Student: A lone tryptophan sits among the helices of this site on our target, an RGS domain-containing protein from Bilateria.

The target sequence is MMRSTAGRNLFREFLRTEYSEENLLFWLACEDLKNEQNKKLVEEKARTIYEDYISILSPKEVSLDSRVREVINRNLLDPTPHMYEDAQLQIYTLMHRDSFPRFLNSQVFKTLLESTEESTNDS

The starting minibinder, 69 residues long, is SADEREERRVEARLYRAVRELARLREARAASPPGSPRNREAERAMWDLRGEFFLDLGKFREVEERLARQ

Predicted complex (target, then binder):
């Protein structure tokens, strides 16, 4: 087990603490949906995203403005690959504004950066 | 294994992104707010974060597959 074991623990820690795993997983699922070409898979993925991240009954619910939720609810009747784009942007903006600066100033980031230490001088 | 090789490739990209994020943060701090260089660094950080998130997701998926072996 080389440096990948140490890196796995640090990246896993970052995922768990800085973003609440739900926000990142939602963002990733929305990105995946946008790349889907099969209409039946678009419908399936859109419903899965809704059940996992949008439903107020989900333990993984993400925080979204009510107006964005209304658009999602309307589009669920005839899903498209882009139906979550506004929500995806809200979550990305939240991660950028609040969680990512904390990460960049954290000991986790410093440790990761130090673990990439190699001579940068030309040999 | 194929999964172990993929894990190493994704991890290498993640570490390179960490180093590049540190450089871009420094470039942003070293340039006047609103200057062309400052705006360039801001845009690059925005784009790099998206790539970083995608690689984090892929890293998680590979780790889960390896954990099940």
């Amino acid at each position: 087990m080389m440096r990948s074991t140490a890196g796995r623990n640090l990246f896993r820690e970052f995922l768990r603490t800085e973003y609440s795993e739900e926000n990142l997983l939602f963002w990733l699922a929305c990105e995946d949906l946008k790349n889907e070409q099969n209409k039946k898979l678009v419908e399936e993925k859109a419903r899965t995203i809704y059940e996992d991240y949008i439903s107020i009954l989900s333990p993984k619910e993400v925080s979204l403005d009510s107006r964005v939720r209304e658009v999602i609810n309307r589009n669920l009747l005839d899903p498209t690959p882009h139906m979550y784009e506004d929500a995806q942007l809200q979550i990305y903006t939240l991660m950028h504004r609040d969680s990512f600066p904390r990460f960049l100033n954290s000991q986790v980031f410093k440790t990761l950066l130090e673990s990439t230490e190699e001579s940068t001088n030309d040999s | 294994s194929a999964d172990e090789r993929e894990e190493r490739r994704v991890e290498a990209r993640l570490y390179r992104a960490v180093r590049e994020l540190a450089r871009l943060r420094e470039a942003r701090a070293a340039s006047p707010p609103g200057s062309p260089r400052n705006r360039e660094a801001e845009r690059a950080m925005w784009d790099l974060r998206g790539e970083f998130f995608l690689d984090l997701g892929k890293f998680r998926e590979v780790e889960e597959r390896l954990a099940r072996q």

How do they meet?

Tutor: That tryptophan is the target's Trp27, and the binder's Phe53 and Leu54 rest against it. They belong to the binder's second helix, which also covers the target's Tyr92, His96 and Phe100. The first helix lies across the target's Phe109, Leu112 and Leu113. All structures and effects on binding here are computed, and none is measured.

Student: What happens with the binder substitutions valine 18 to threonine, phenylalanine 53 to tyrosine and leucine 56 to tyrosine?

Tutor: The design ranks worse than the start, which remains the current lead. Each substitution adds a hydroxyl at a largely nonpolar contact, such as that of binder Phe53 with the target's Leu24, Trp27 and Met95. Burying those groups may be costly, but the variant has no reliable pose to check.

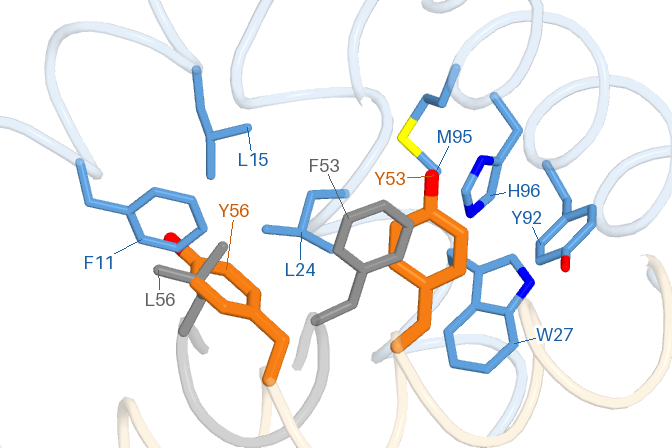
Phenylalanine 53 to tyrosine and leucine 56 to tyrosine, with old side chains gray, new ones orange, and target residues including Leu24, Trp27 and Tyr92 blue. Throughout, dashed lines are the polar contacts of just the one model drawn; some don't hold up in repeat predictions, and the text doesn't count them.

Student: And valine 18 to leucine with phenylalanine 52 to leucine?

Tutor: Predicted binding is weaker, and the placement is uncertain. Binder Phe52 normally sits against the target's Phe14, Phe100 and Phe103. Leucine may fill that aromatic cluster less well, though either substitution could be responsible.

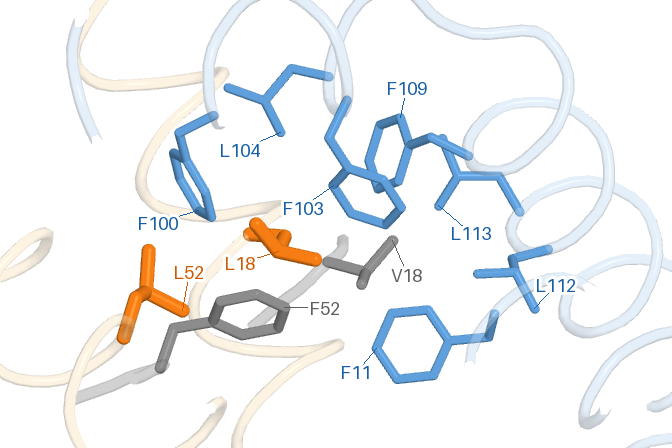
Valine 18 to leucine and phenylalanine 52 to leucine, near target Phe100, Phe103 and Phe109.

Student: What about tyrosine 15 to phenylalanine, valine 18 to isoleucine and arginine 49 to valine?

Tutor: This ranks far better and becomes the current lead. Binder Ile18 keeps valine's contacts and, with one more carbon, reaches the target's Phe103. Binder Val49 gives up arginine's hydrogen bond to target His96 but adds packing on target Tyr92. Binder Phe15 retains the target's Leu112 and Thr116 while losing its Phe11 and Ser115. A closer nonpolar fit is a plausible reason, with the credit belonging to the set.

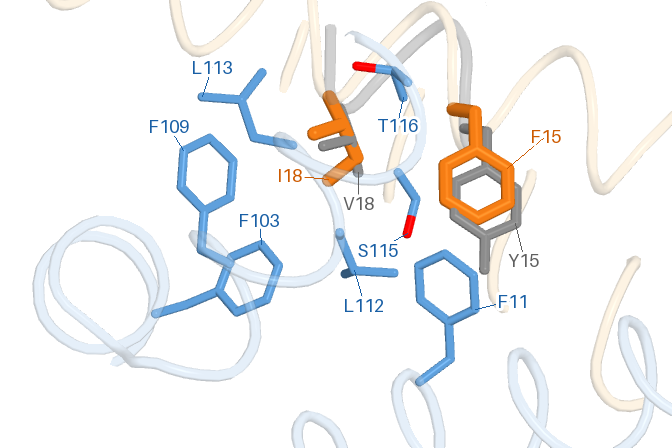
Tyrosine 15 to phenylalanine and valine 18 to isoleucine, near target Phe103, Leu112 and Thr116.

Student: From that lead, how do leucine 21 to histidine, alanine 22 to phenylalanine and valine 49 to alanine fare?

Tutor: Predicted binding is much weaker. Binder positions 21 and 22 both pick up target Leu104, but lose target Phe109 and Leu113 respectively, while binder Ala49 keeps valine's partners. Binder Ile18 also leaves the target's Leu112 and Leu113, suggesting that the new rings disturb the seating of the first helix.

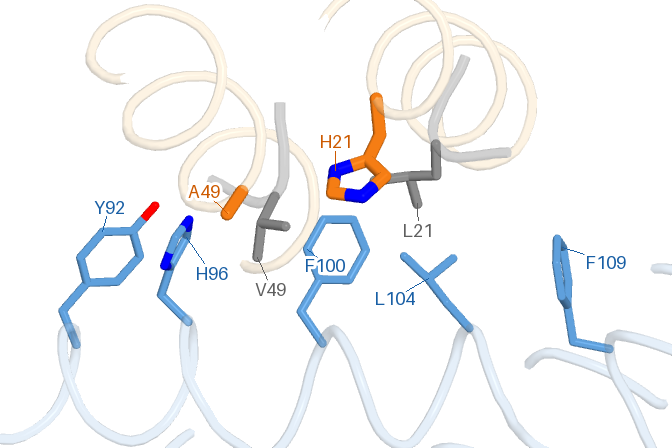
Valine 49 to alanine and leucine 21 to histidine, near target Tyr92, Phe100 and Leu104.

Student: What comes of phenylalanine 52 to valine with glutamate 63 to tyrosine?

Tutor: It ranks far worse, with no dependable pose. In the lead, binder Phe52 touches the target's Phe11, Phe100 and Phe103, and binder Glu63 forms a salt bridge with target Arg8. Removing both the ring and the charge probably undermines those contacts.

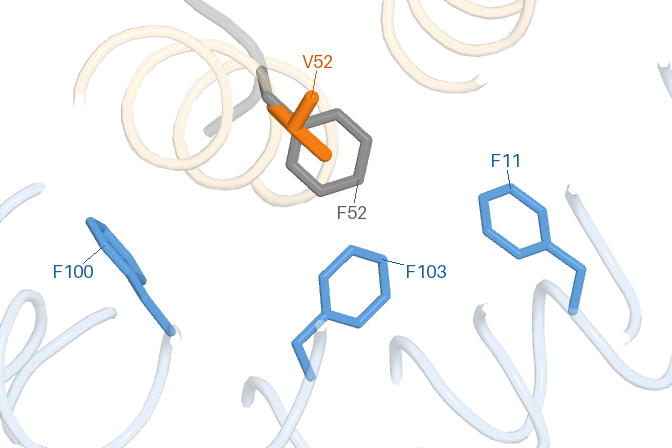
Phenylalanine 52 to valine, beside target Phe11, Phe100 and Phe103.

Student: And glutamate 11 to aspartate, phenylalanine 53 to glutamine and leucine 54 to valine?

Tutor: Much weaker binding is predicted, and the new contacts are unclear. Binder Glu11 only grazes the target, whereas binder Phe53 nestles among the target's Leu24, Trp27, Tyr92, Met95 and Phe100. A polar amide likely suits that pocket poorly, and valine may reach target Trp27 less easily than leucine.

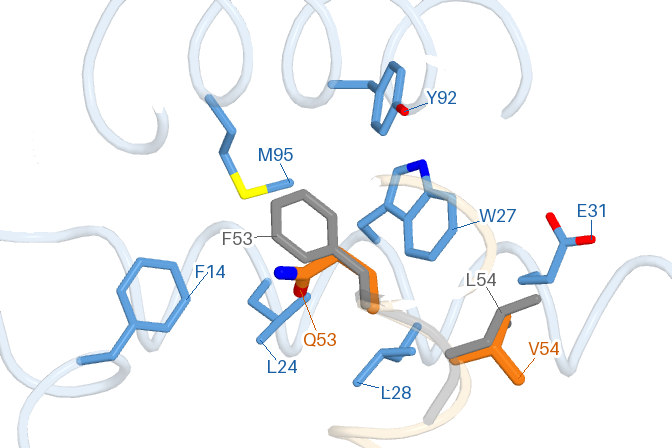
Phenylalanine 53 to glutamine and leucine 54 to valine, overlaid on the earlier pose near target Leu24, Trp27 and Met95.

Student: How about glutamate 11 to histidine, glycine 57 to phenylalanine and glutamate 63 to tryptophan?

Tutor: That combination ranks far worse and cannot be placed with confidence. It removes the charge that pairs with target Arg8 and adds a ring where glycine just brushes target Leu28. Lost attraction and crowding are both possible.

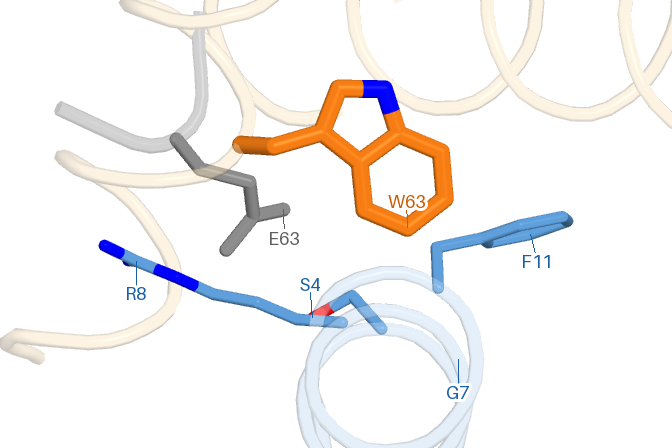
Glutamate 63 to tryptophan, overlaid on the earlier pose near target Arg8 and Phe11.

Student: What do leucine 14 to phenylalanine and glycine 50 to serine do?

Tutor: They make predicted binding much weaker, leaving no trustworthy pose. In the lead, binder Leu14 meets target Phe11, and the backbone of binder Gly50 hydrogen-bonds to target Tyr92. So close an approach may leave no room for serine, although the larger ring could also interfere.

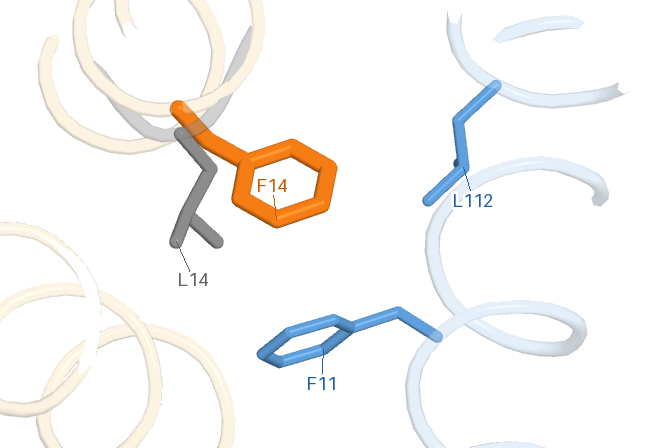
Leucine 14 to phenylalanine, beside target Phe11 and Leu112.

Student: And the round with methionine 45 to arginine, valine 49 to serine and leucine 56 to methionine?

Tutor: It ranks worse. Binder Arg45 packs against target His96, which methionine only skims, and binder Met56 adds target Leu10. Binder Ser49 hydrogen-bonds to that histidine but loses target Tyr92, while binder Leu14 and Phe59 come off target Phe11. The new contacts apparently fail to repay the lost aromatic packing.

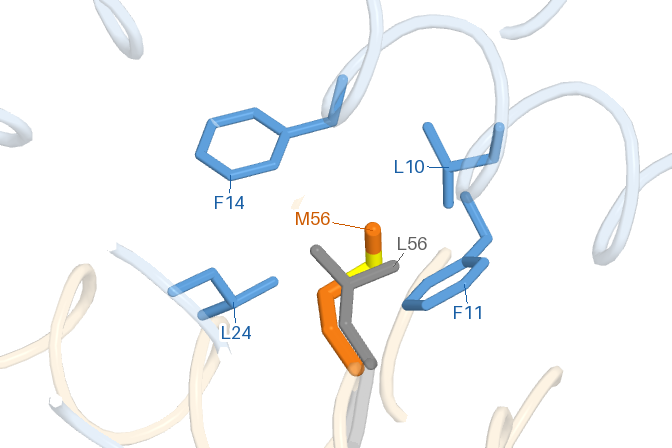
Leucine 56 to methionine, near target Leu10, Phe11 and Phe14.

Student: What about isoleucine 18 to valine with tryptophan 46 to phenylalanine?

Tutor: Predicted binding weakens. Binder Val18 no longer reaches target Phe103. Binder Phe46 keeps the target's Tyr92 and His96 but misses its Leu89 and Thr93, both touched by tryptophan. The smaller side chains seem to leave useful surface uncovered.

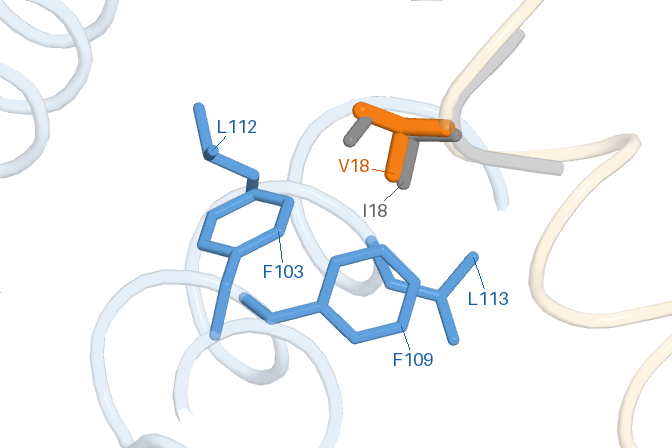
Isoleucine 18 to valine, among target Phe103, Phe109, Leu112 and Leu113.

Student: How does methionine 45 to lysine with glutamate 63 to methionine compare?

Tutor: The pair ranks worse than the current lead. Binder Lys45 remains marginal, and binder Met63 lies against the target's Arg8 and Phe11 without the salt bridge. Binder Ile18 and Leu21 also lose target Leu112 and Phe109 respectively, so the cost may be spread across both helices.

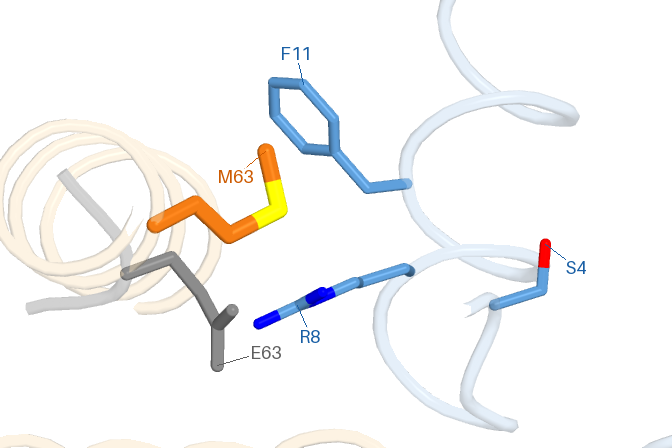
Glutamate 63 to methionine, near target Ser4, Arg8 and Phe11.

Student: And arginine 60 to lysine with glutamate 64 to lysine?

Tutor: Predicted binding is far weaker. Binder Arg60 rests on target Leu25, but neither lysine holds a steady contact. Along the first helix, contacts with the target's Phe100, Phe109 and Leu112 disappear. The local changes do not explain so large an effect.

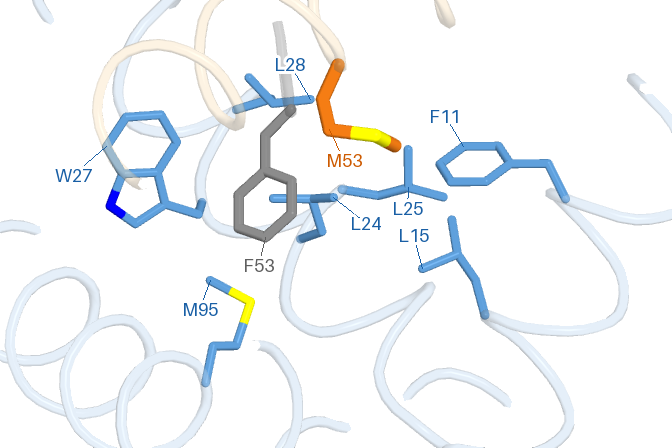
Arginine 60 to lysine and glutamate 64 to lysine, with target Arg8, Glu18 and Leu25.

Student: What follows from leucine 14 to tyrosine with phenylalanine 53 to methionine?

Tutor: That round belongs just before the lysine pair, against the same lead, and it ranks far worse. No convincing pose emerges. Methionine is nonpolar, but may not replace a flat ring beside the target's Trp27 and Tyr92, and tyrosine may crowd leucine's place next to target Phe11.

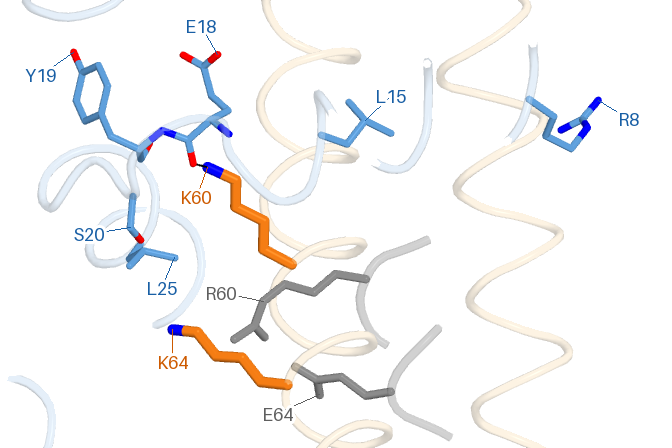
Phenylalanine 53 to methionine, near target Leu24, Trp27 and Met95, appears in the preceding image, while this one shows arginine 60 to lysine and glutamate 64 to lysine with target Arg8 and Leu25.

Student: What about glutamate 4 to valine, leucine 54 to phenylalanine and phenylalanine 59 to isoleucine?

Tutor: The model predicts much weaker binding and cannot settle the complex. Binder Glu4 has no lasting target contact, but binder Leu54 leans on target Trp27, and binder Phe59 on the target's Arg8 and Phe11. Both replacements there remain nonpolar, which suggests that shape matters too.

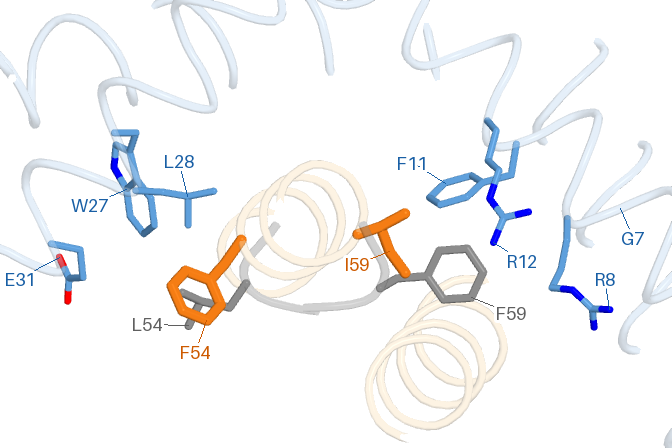
Leucine 54 to phenylalanine and phenylalanine 59 to isoleucine, near target Arg8, Phe11 and Trp27.

Student: And glutamate 11 to aspartate, phenylalanine 53 to isoleucine and alanine 67 to arginine?

Tutor: This ranks far worse, and its contacts are uncertain. Of the original binder residues, only Phe53 is well embedded in the interface. Branched isoleucine probably fits its aromatic pocket poorly, though that substitution is not isolated.

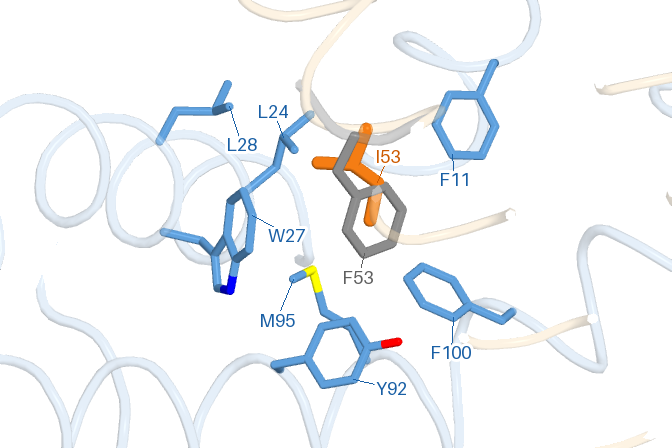
Phenylalanine 53 to isoleucine, among target Trp27, Tyr92 and Phe100.

Student: How do valine 49 to methionine and glycine 57 to asparagine fare?

Tutor: Predicted binding is stronger, and both carry forward into the current lead. Binder Met49 keeps the target's Tyr92, His96 and Phe100 and extends to its Met95. Binder Asn57 settles against target Leu28, which glycine hardly reaches. The added reach seems to outweigh binder Phe52 losing target Phe100 and binder Arg60 losing target Leu25.

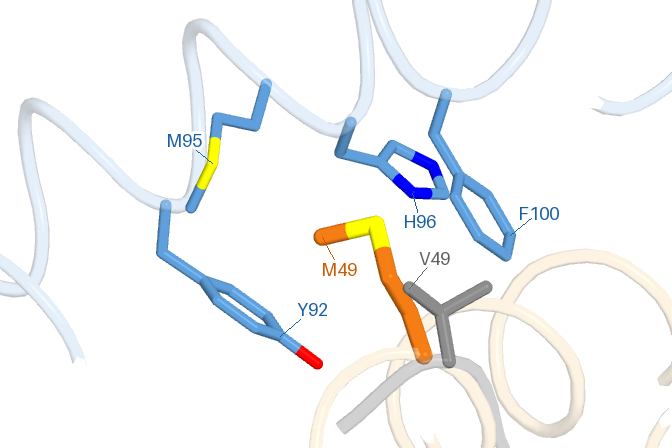
Valine 49 to methionine, among target Tyr92, Met95, His96 and Phe100.

Student: What happens with arginine 25 to asparagine and glutamate 42 to aspartate?

Tutor: The design ranks better and takes over as the current lead. Binder Arg25 hydrogen-bonds to the backbone of target Leu104 and touches target Phe109; asparagine instead packs against that leucine and hydrogen-bonds to target Asn105. Binder Asp42 turns a glancing contact with target His96 into a backbone hydrogen bond. The pose shifts, returning binder Phe52 to target Phe100 while the first helix loses contacts with target Phe11. Shorter polar side chains may allow a more favorable seating.

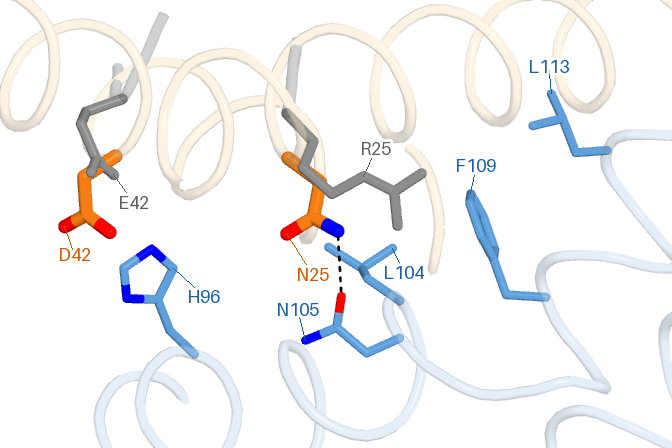
Arginine 25 to asparagine and glutamate 42 to aspartate, near target His96, Leu104 and Asn105.

Student: And phenylalanine 15 to lysine, leucine 56 to lysine and glutamate 63 to aspartate?

Tutor: Predicted binding becomes much weaker. Binder Lys15 still meets target Thr116, but binder Lys56 loses target Phe11, and binder Asp63 loses a faint contact with target Arg8. The binder moves, and its Met49 leaves the target's Tyr92 and Met95. Placing a charge at a nonpolar contact is a likely contributor.

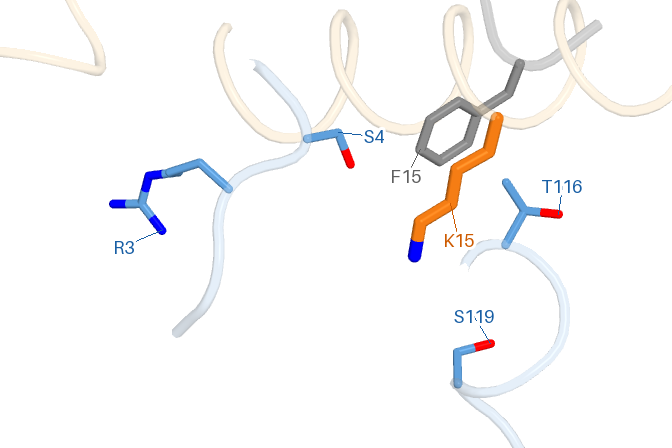
Phenylalanine 15 to lysine, near target Thr116 and Ser119.

Student: What about phenylalanine 15 to tyrosine, phenylalanine 53 to arginine and arginine 60 to tyrosine?

Tutor: It ranks far worse, without a reliable pose. In the lead, binder Phe15 touches target Thr116, and binder Arg60 has no steady partner. The likeliest trouble is a charged arginine in the nonpolar pocket beside target Trp27.

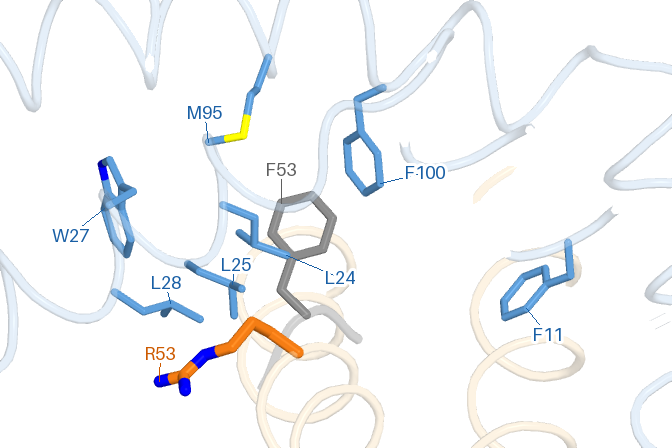
Phenylalanine 53 to arginine, among target Leu24, Trp27, Met95 and Phe100.

Student: Which design comes out best overall?

Tutor: The current lead, which ranks far better than the start and has a confidently predicted interface. It carries tyrosine 15 to phenylalanine, valine 18 to isoleucine, arginine 25 to asparagine, glutamate 42 to aspartate, arginine 49 to methionine by way of valine, and glycine 57 to asparagine.

Its sequence is SADEREERRVEARLFRAIRELARLNEARAASPPGSPRNREADRAMWDLMGEFFLDLNKFREVEERLARQ

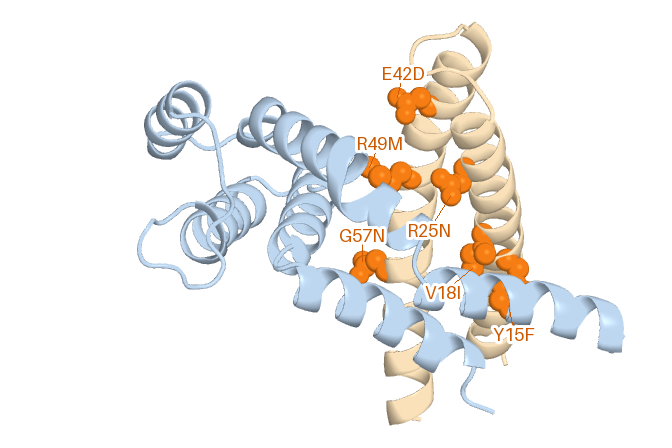
The whole final complex, with the target pale blue, the binder pale orange, and side chains that differ from the start as orange spheres.

Student: So what does this target want from a binder?

Tutor: The predictions favor a closely fitted nonpolar core, though substitutions always come in groups, so each preference is an inference. On the binder's second helix, that means phenylalanine at 53 and leucine at 54 against target Trp27, phenylalanine at 52 against target Phe100 and Phe103, and leucine at 56 against target Phe11. Around the target's Tyr92 and His96, they favor a broad tryptophan at binder position 46, a long nonpolar methionine at 49 and glycine at 50.

On the binder's first helix, they favor phenylalanine at 15, isoleucine at 18, leucine at 21 and a small alanine at 22, facing the patch around the target's Leu104, Phe109, Leu113 and Thr116. Short polar residues suit the rim, at binder positions 25, 42 and 57. The predictions go against replacing binder Phe53, shrinking the other core aromatics, adding rings at snug positions, or putting hydroxyls and charges into the nonpolar contacts.